Researcher: The target is a DUF4402 domain-containing protein from Modestobacter versicolor: MEDLHFGTIVSSNVAGTVTIAPNGTRTSTGGVTLWGNDHHPAQFAGMKPTAANRPVRMRVGSNSITLTGPGAPMTVGLFRGNTNPATALTNTPRNYQVQQTTNGAFALFVGATLNVNANQAPGTYSGTWTLTLDYQ

The starting design is a 72-residue minibinder: MYTLVGESRVIDKDGDIYLFGLYVNEDDNAIFSLQQEGDDEEQEYTLEEIQEIFKRNDIVFLDANGVRLKPQ

Where does it sit?

Modeller: Its fifth strand runs between target segments L4–I9 and G123–L131, hydrogen bonding to both backbones, while other strands reach target A45, M47 and N103. All structures and binding outcomes here are computed predictions, not measurements.

Researcher: Substitutions are numbered along the binder, and each candidate is compared with the incumbent, the best design so far. What about F61T, D63R and V67F?

Modeller: In that strand, F61 contacts target F44, L131 and L133, D63 hydrogen bonds to target L4 and W129, and V67 nestles among target F6, I9, L67, L114 and Y125. The trio is predicted to diminish binding sharply. No reliable pose emerges, perhaps because three closely fitted side chains change at once.

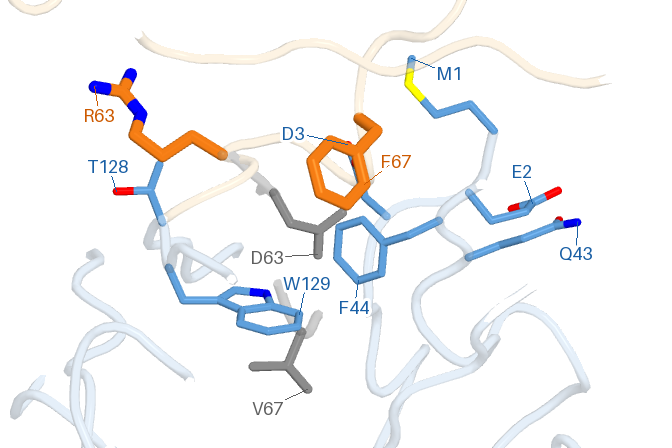
V67F and D63R overlaid on the incumbent's pose, with target D3, F44 and W129; old side chains are gray, new ones orange and target residues blue. The close-ups each come from a single predicted structure, whose polar contacts are dashed; some don't hold up in repeat predictions, and the text doesn't count them.

Researcher: V24S with L69Y?

Modeller: V24 touches target N103, and L69 lies against target I9, Q120, P122 and Y125. Predicted binding falls steeply, and the placement becomes uncertain. Tyrosine may be too bulky, or serine may weaken the binder's second strand.

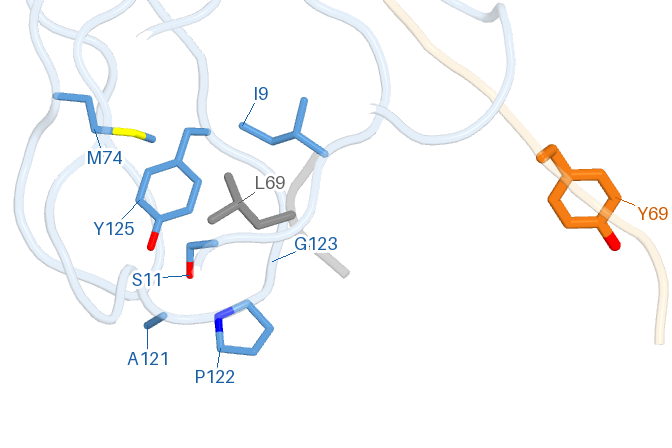
L69Y overlaid on the incumbent's pose, with target I9, P122 and Y125.

Researcher: F61V and Q72Y?

Modeller: F61 covers the hydrophobic patch at target F44, and terminal Q72 touches target S11. These are predicted to diminish binding greatly, leaving no dependable pose. Valine may be too short for the patch, though tyrosine could contribute.

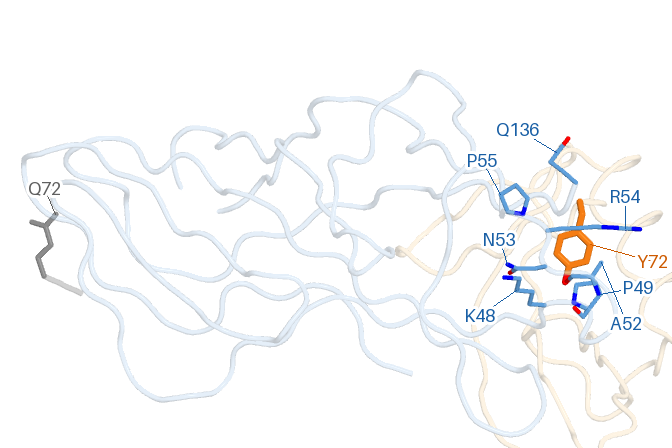
Q72Y overlaid on the incumbent's pose, with target K48, P49 and R54.

Researcher: Q51N and L62A?

Modeller: Q51, in the helix, grazes target Y135, and L62 brushes target T128 to T130. A large loss of binding is predicted. Both replacements still make only glancing contact, so the contacts don't explain it.

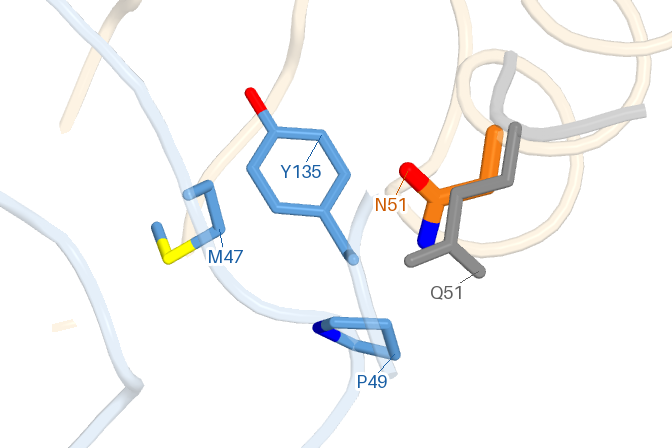
Q51N with target M47, P49 and Y135.

Researcher: F32H with D63N?

Modeller: F32 rests on target M47, and D63 bonds to target L4 and W129, close to the like charge of target D3. The pair is predicted to diminish binding. N63 keeps those bonds, but H32 leaves the target and binder S8 loses its bond to target A45. Those losses may outweigh any relief of repulsion.

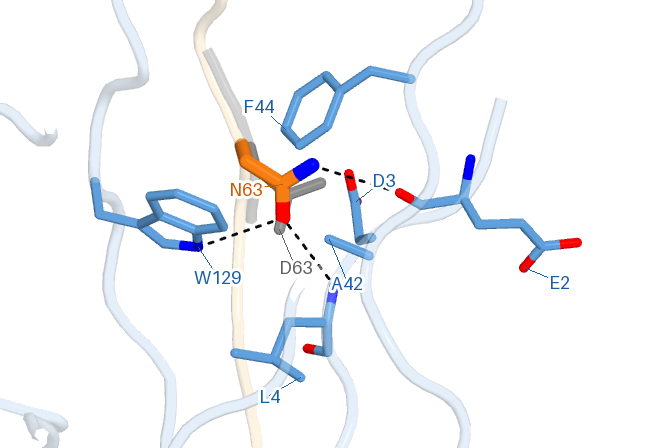
D63N with target E2, L4 and W129.

Researcher: N65I and V67Y?

Modeller: N65 touches target L4, F6 and L67, and V67 occupies the neighbouring hydrophobic pocket. Binding is predicted to drop heavily, with no trustworthy pose. Branching at 65 or a ring at 67 may crowd the groove.

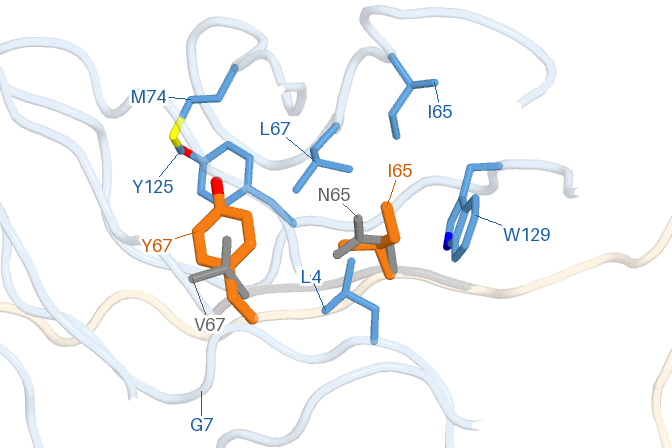
V67Y and N65I with target L4, L67 and Y125.

Researcher: S8N and E48D?

Modeller: S8, in the first strand, hydrogen bonds to the backbone of target A45; helical E48 has no lasting contact. This candidate is predicted to boost binding and becomes the incumbent. N8 bonds to the backbones of target Q43 and A45 and touches target M1 and F44. D48 stays clear, so the amide's extra reach is the likelier cause.

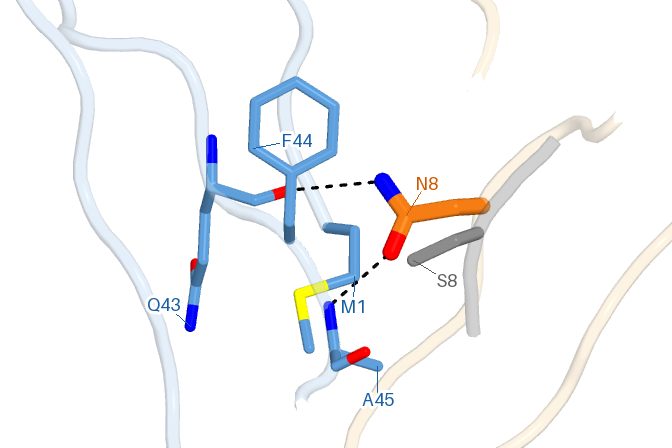
S8N with target M1, Q43, F44 and A45.

Researcher: N8S, L47H and F61M?

Modeller: N8 makes those backbone bonds, binder L47 meets target M47, and F61 covers target F44, L131 and L133. Together they are predicted to diminish binding severely. S8 loses the bonds and H47 shifts to target P49, while M61 keeps the same partners. The lost contacts may matter, but no substitution is isolated.

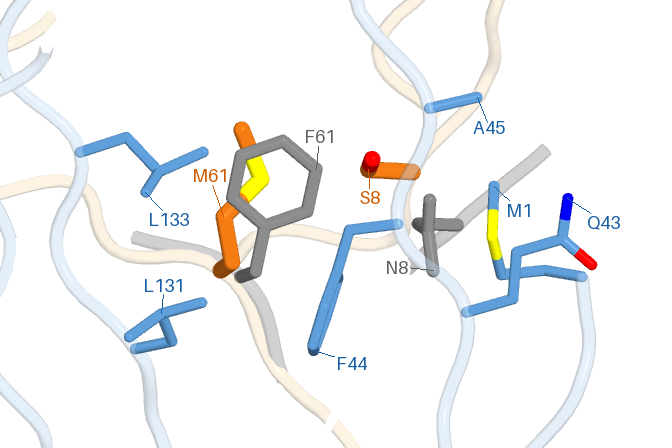
F61M and N8S with target Q43, F44, A45 and L131.

Researcher: D28I, F61R and K70R?

Modeller: D28 skims target N103 and G104, F61 holds its patch, and K70 lies on target T8, V10 and W35. The prediction is much weaker binding, without a settled pose. A charge in the hydrophobic patch is a plausible cause.

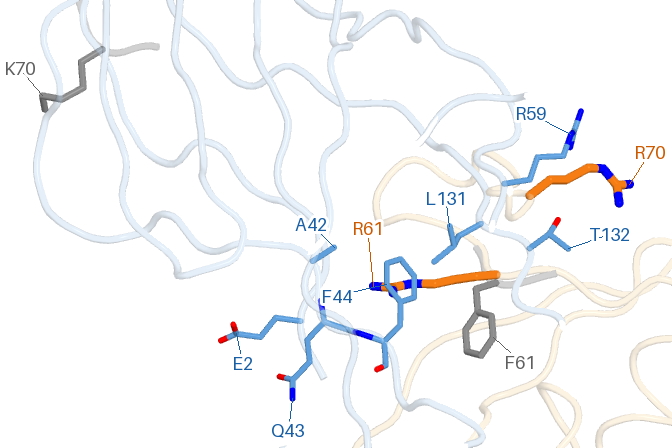
F61R and K70R overlaid on the incumbent's pose, with target F44, R59 and L131.

Researcher: A64T and N65G?

Modeller: The backbone of A64 bonds to target D3. N65 pairs with target G127 and touches target L4, F6, I65 and L67. Predicted binding rises, making this the incumbent. Both backbone links persist, while the asparagine's contacts vanish. Glycine may relieve crowding in a hydrophobic spot, and threonine may favor the strand shape.

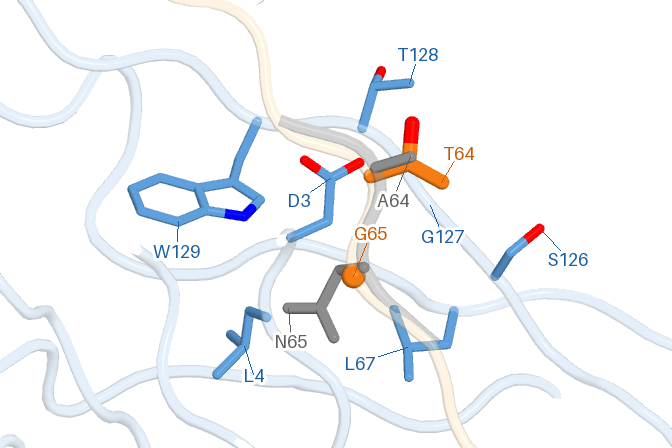
N65G and A64T with target D3, L4 and G127.

Researcher: V5L, L22A and G65S?

Modeller: V5 grazes target M1, L22 lightly touches target A45 to M47 and A105, and G65 pairs with target G127. These are predicted to diminish binding markedly, and the pose is unresolved. The larger asparagine fitted at 65, so serine's size cannot explain it alone; L22A may loosen the binder's own packing.

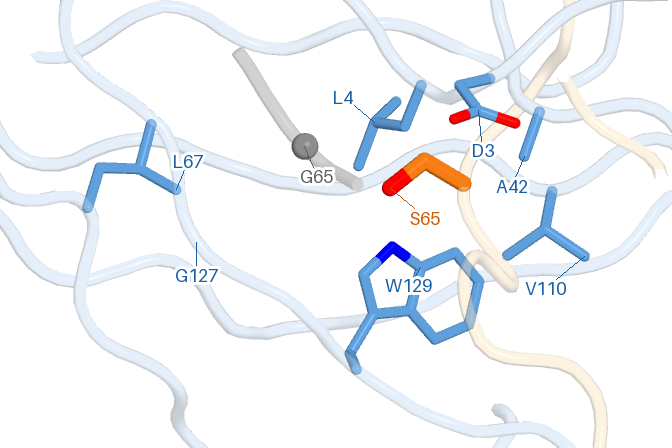
G65S overlaid on the incumbent's pose, with target L4, G127 and W129.

Researcher: N8I with G65W?

Modeller: N8 bonds to target Q43 and A45, and G65 sits against target G127. Modelled binding falls drastically, with no credible placement. Isoleucine cannot make the amide's bonds, and tryptophan probably overfills the groove.

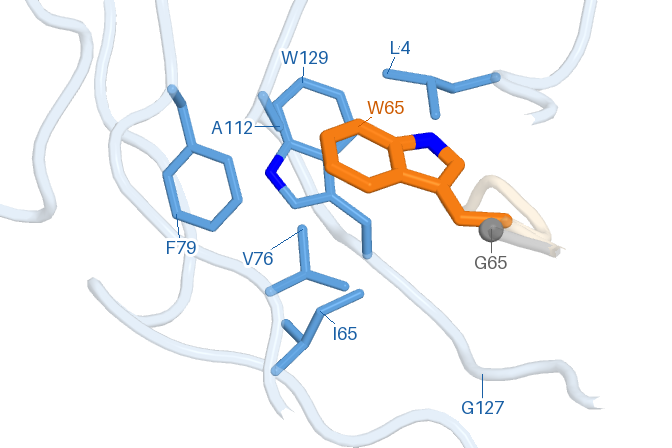
G65W with target L4, V76, F79 and W129.

Researcher: R68I and L69I?

Modeller: R68 pairs through its backbone with target G7 and I9, and L69 sits between target I9 and Y125. Predicted binding is essentially unchanged, so the incumbent stays. I68 adds contact with target H5 and T8, and I69 with target M74 and A121. The retained backbone pairing may matter more than these additions.

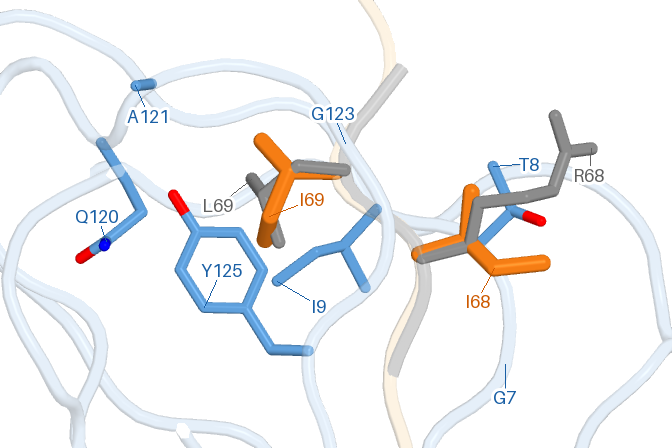
L69I and R68I with target T8, I9, A121 and Y125.

Researcher: D28E and L69M?

Modeller: D28 touches and bonds to target N103, and L69 has the same surroundings as before. The pair is predicted to leave binding about level, and is not kept. E28 loses the bond, while M69 also reaches target S11 and M74. Small gains and losses may cancel.

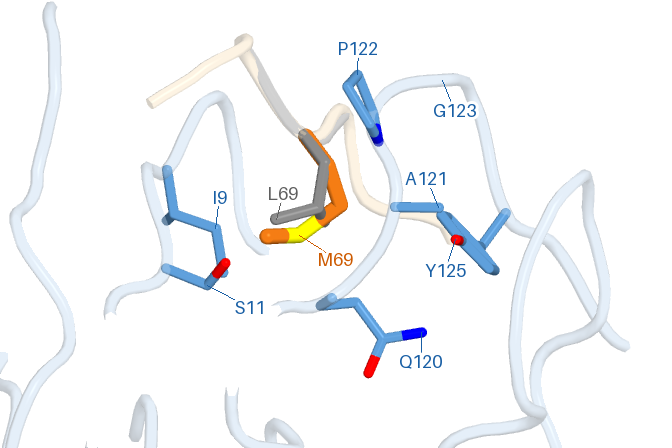
L69M with target I9, S11, P122 and Y125.

Researcher: L62T and T64S?

Modeller: L62 brushes target T128 to T130, and T64's backbone bonds to target D3. The substitutions are predicted to diminish binding. S64 gains backbone bonds to target L4 and W129, but binder D63 loses hydrogen bonds to both, possibly a poor trade.

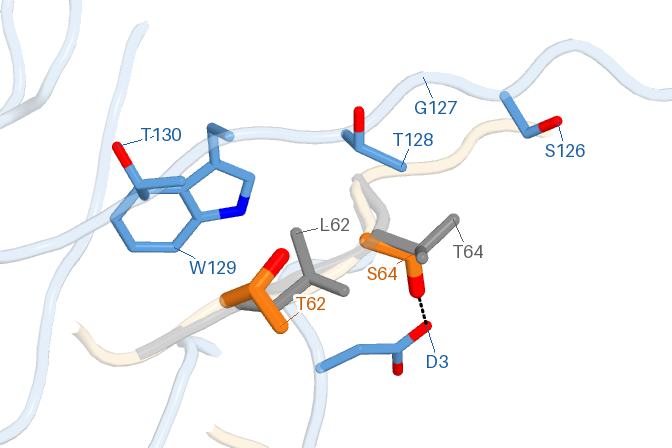
T64S and L62T with target D3, W129 and T130.

Researcher: N8Y and D63Q?

Modeller: N8 bonds to target Q43 and A45, and D63 to target L4 and W129. Much poorer binding is predicted. Y8 keeps only the bond to A45, and Q63 loses the side-chain bonds, although binder T64 gains backbone ones. Short polar groups seem better spaced for these partners.

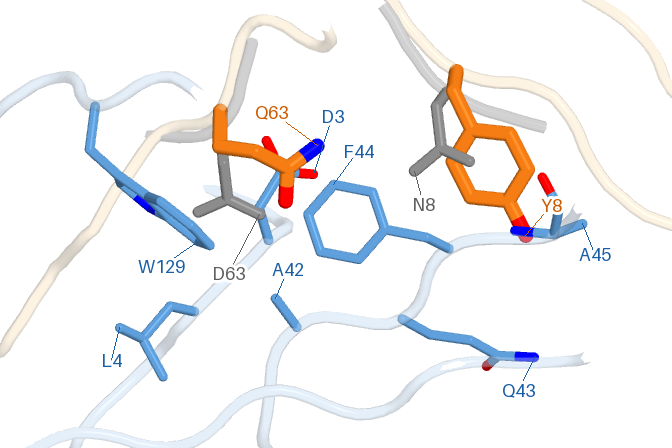
D63Q and N8Y with target L4, Q43, A45 and W129.

Researcher: D28T and D63R?

Modeller: D28 bonds to target N103, and D63 makes its bonds beside target D3. This combination is predicted to diminish binding. T28 loses its bond, and R63 reaches the backbone of target Q43. Binder N8 loses both hydrogen bonds and binder R9 its salt bridge to target D3, suggesting that arginine disturbs its neighbours.

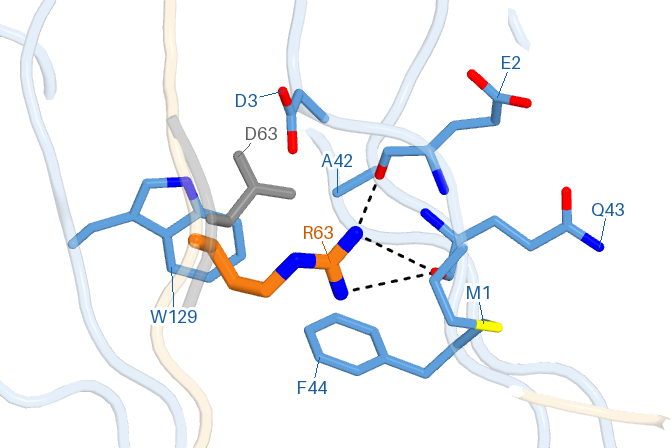
D63R with target D3, Q43, F44 and W129.

Researcher: E7Y, Q51L and R68E?

Modeller: E7 grazes target M1 and A45, Q51 touches target Y135, and R68 pairs with target G7 and I9. They are predicted to boost binding, and all three carry forward. Y7 pairs with the backbone of target M1, L51 lies on target M47, P49 and Y135, and E68 adds a hydrogen bond to target T124. Binder F54 also meets target M47. Extra pairing and hydrophobic cover could both help.

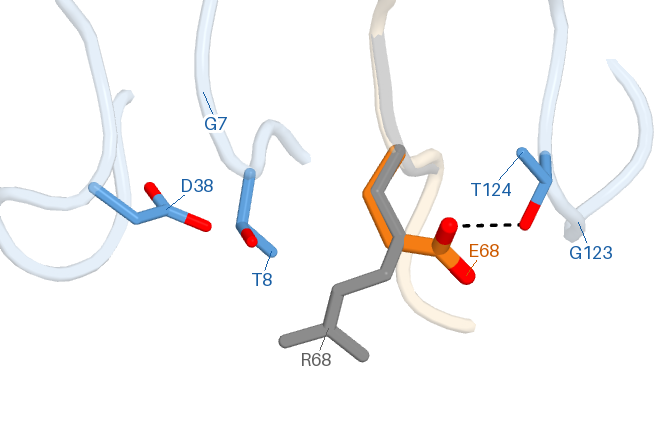
R68E with target G7, T8 and T124.

Researcher: Y7K and L69D?

Modeller: Y7 pairs with target M1, and L69 contacts target I9, Q120, P122 and Y125. Little change in binding is predicted, and the incumbent remains. K7 merely touches target M1. D69 keeps the backbone link to target G123 and bonds to target S11, which may offset the lost hydrophobic contact.

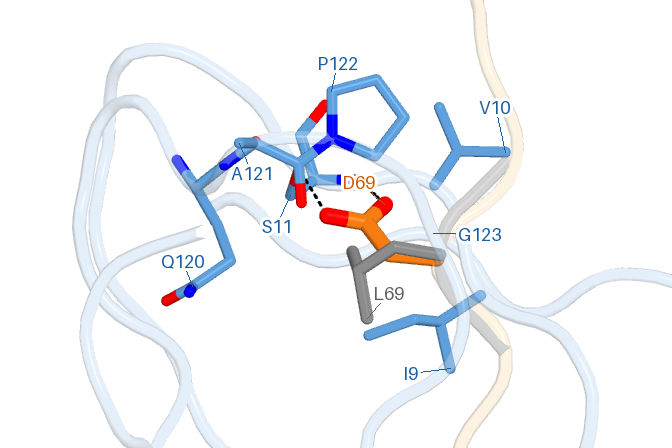
L69D with target S11, P122 and G123.

Researcher: Which design comes out best?

Modeller: The one carrying E7Y, S8N, E48D, Q51L, A64T, N65G and R68E. It has a confident modelled interface and is predicted to bind far better than the start: MYTLVGYNRVIDKDGDIYLFGLYVNEDDNAIFSLQQEGDDEEQEYTLDEILEIFKRNDIVFLDTGGVELKPQ

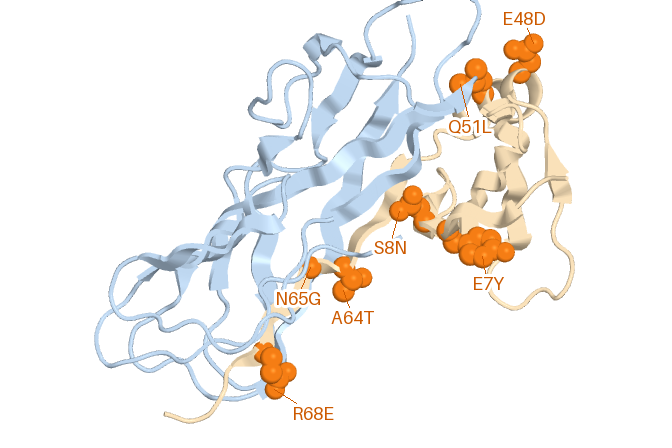
The final complex, with the target pale blue, the binder pale orange and side chains that differ from the start as orange spheres.

Researcher: What does this target want from a binder?

Modeller: The predictions favor a strand that pairs with both sides of its groove. Along the binder, that means phenylalanine at 61 over target F44, L131 and L133, aspartate at 63 bonding to target L4 and W129, threonine and glycine at 64 and 65, and a compact valine at 67. Glutamate at 68 can reach target T124, while 69 accepts aliphatic side chains or aspartate.

Outside the groove, they favor asparagine at binder position 8 for the backbone of target Q43 and A45, and hydrophobic residues at 32, 47 and 51 around target M47. They disfavor rings at 65, 67 and 69, small or charged residues at 61, longer ones at 63, and replacing L62. Every candidate combines substitutions, so each single-position preference remains an inference.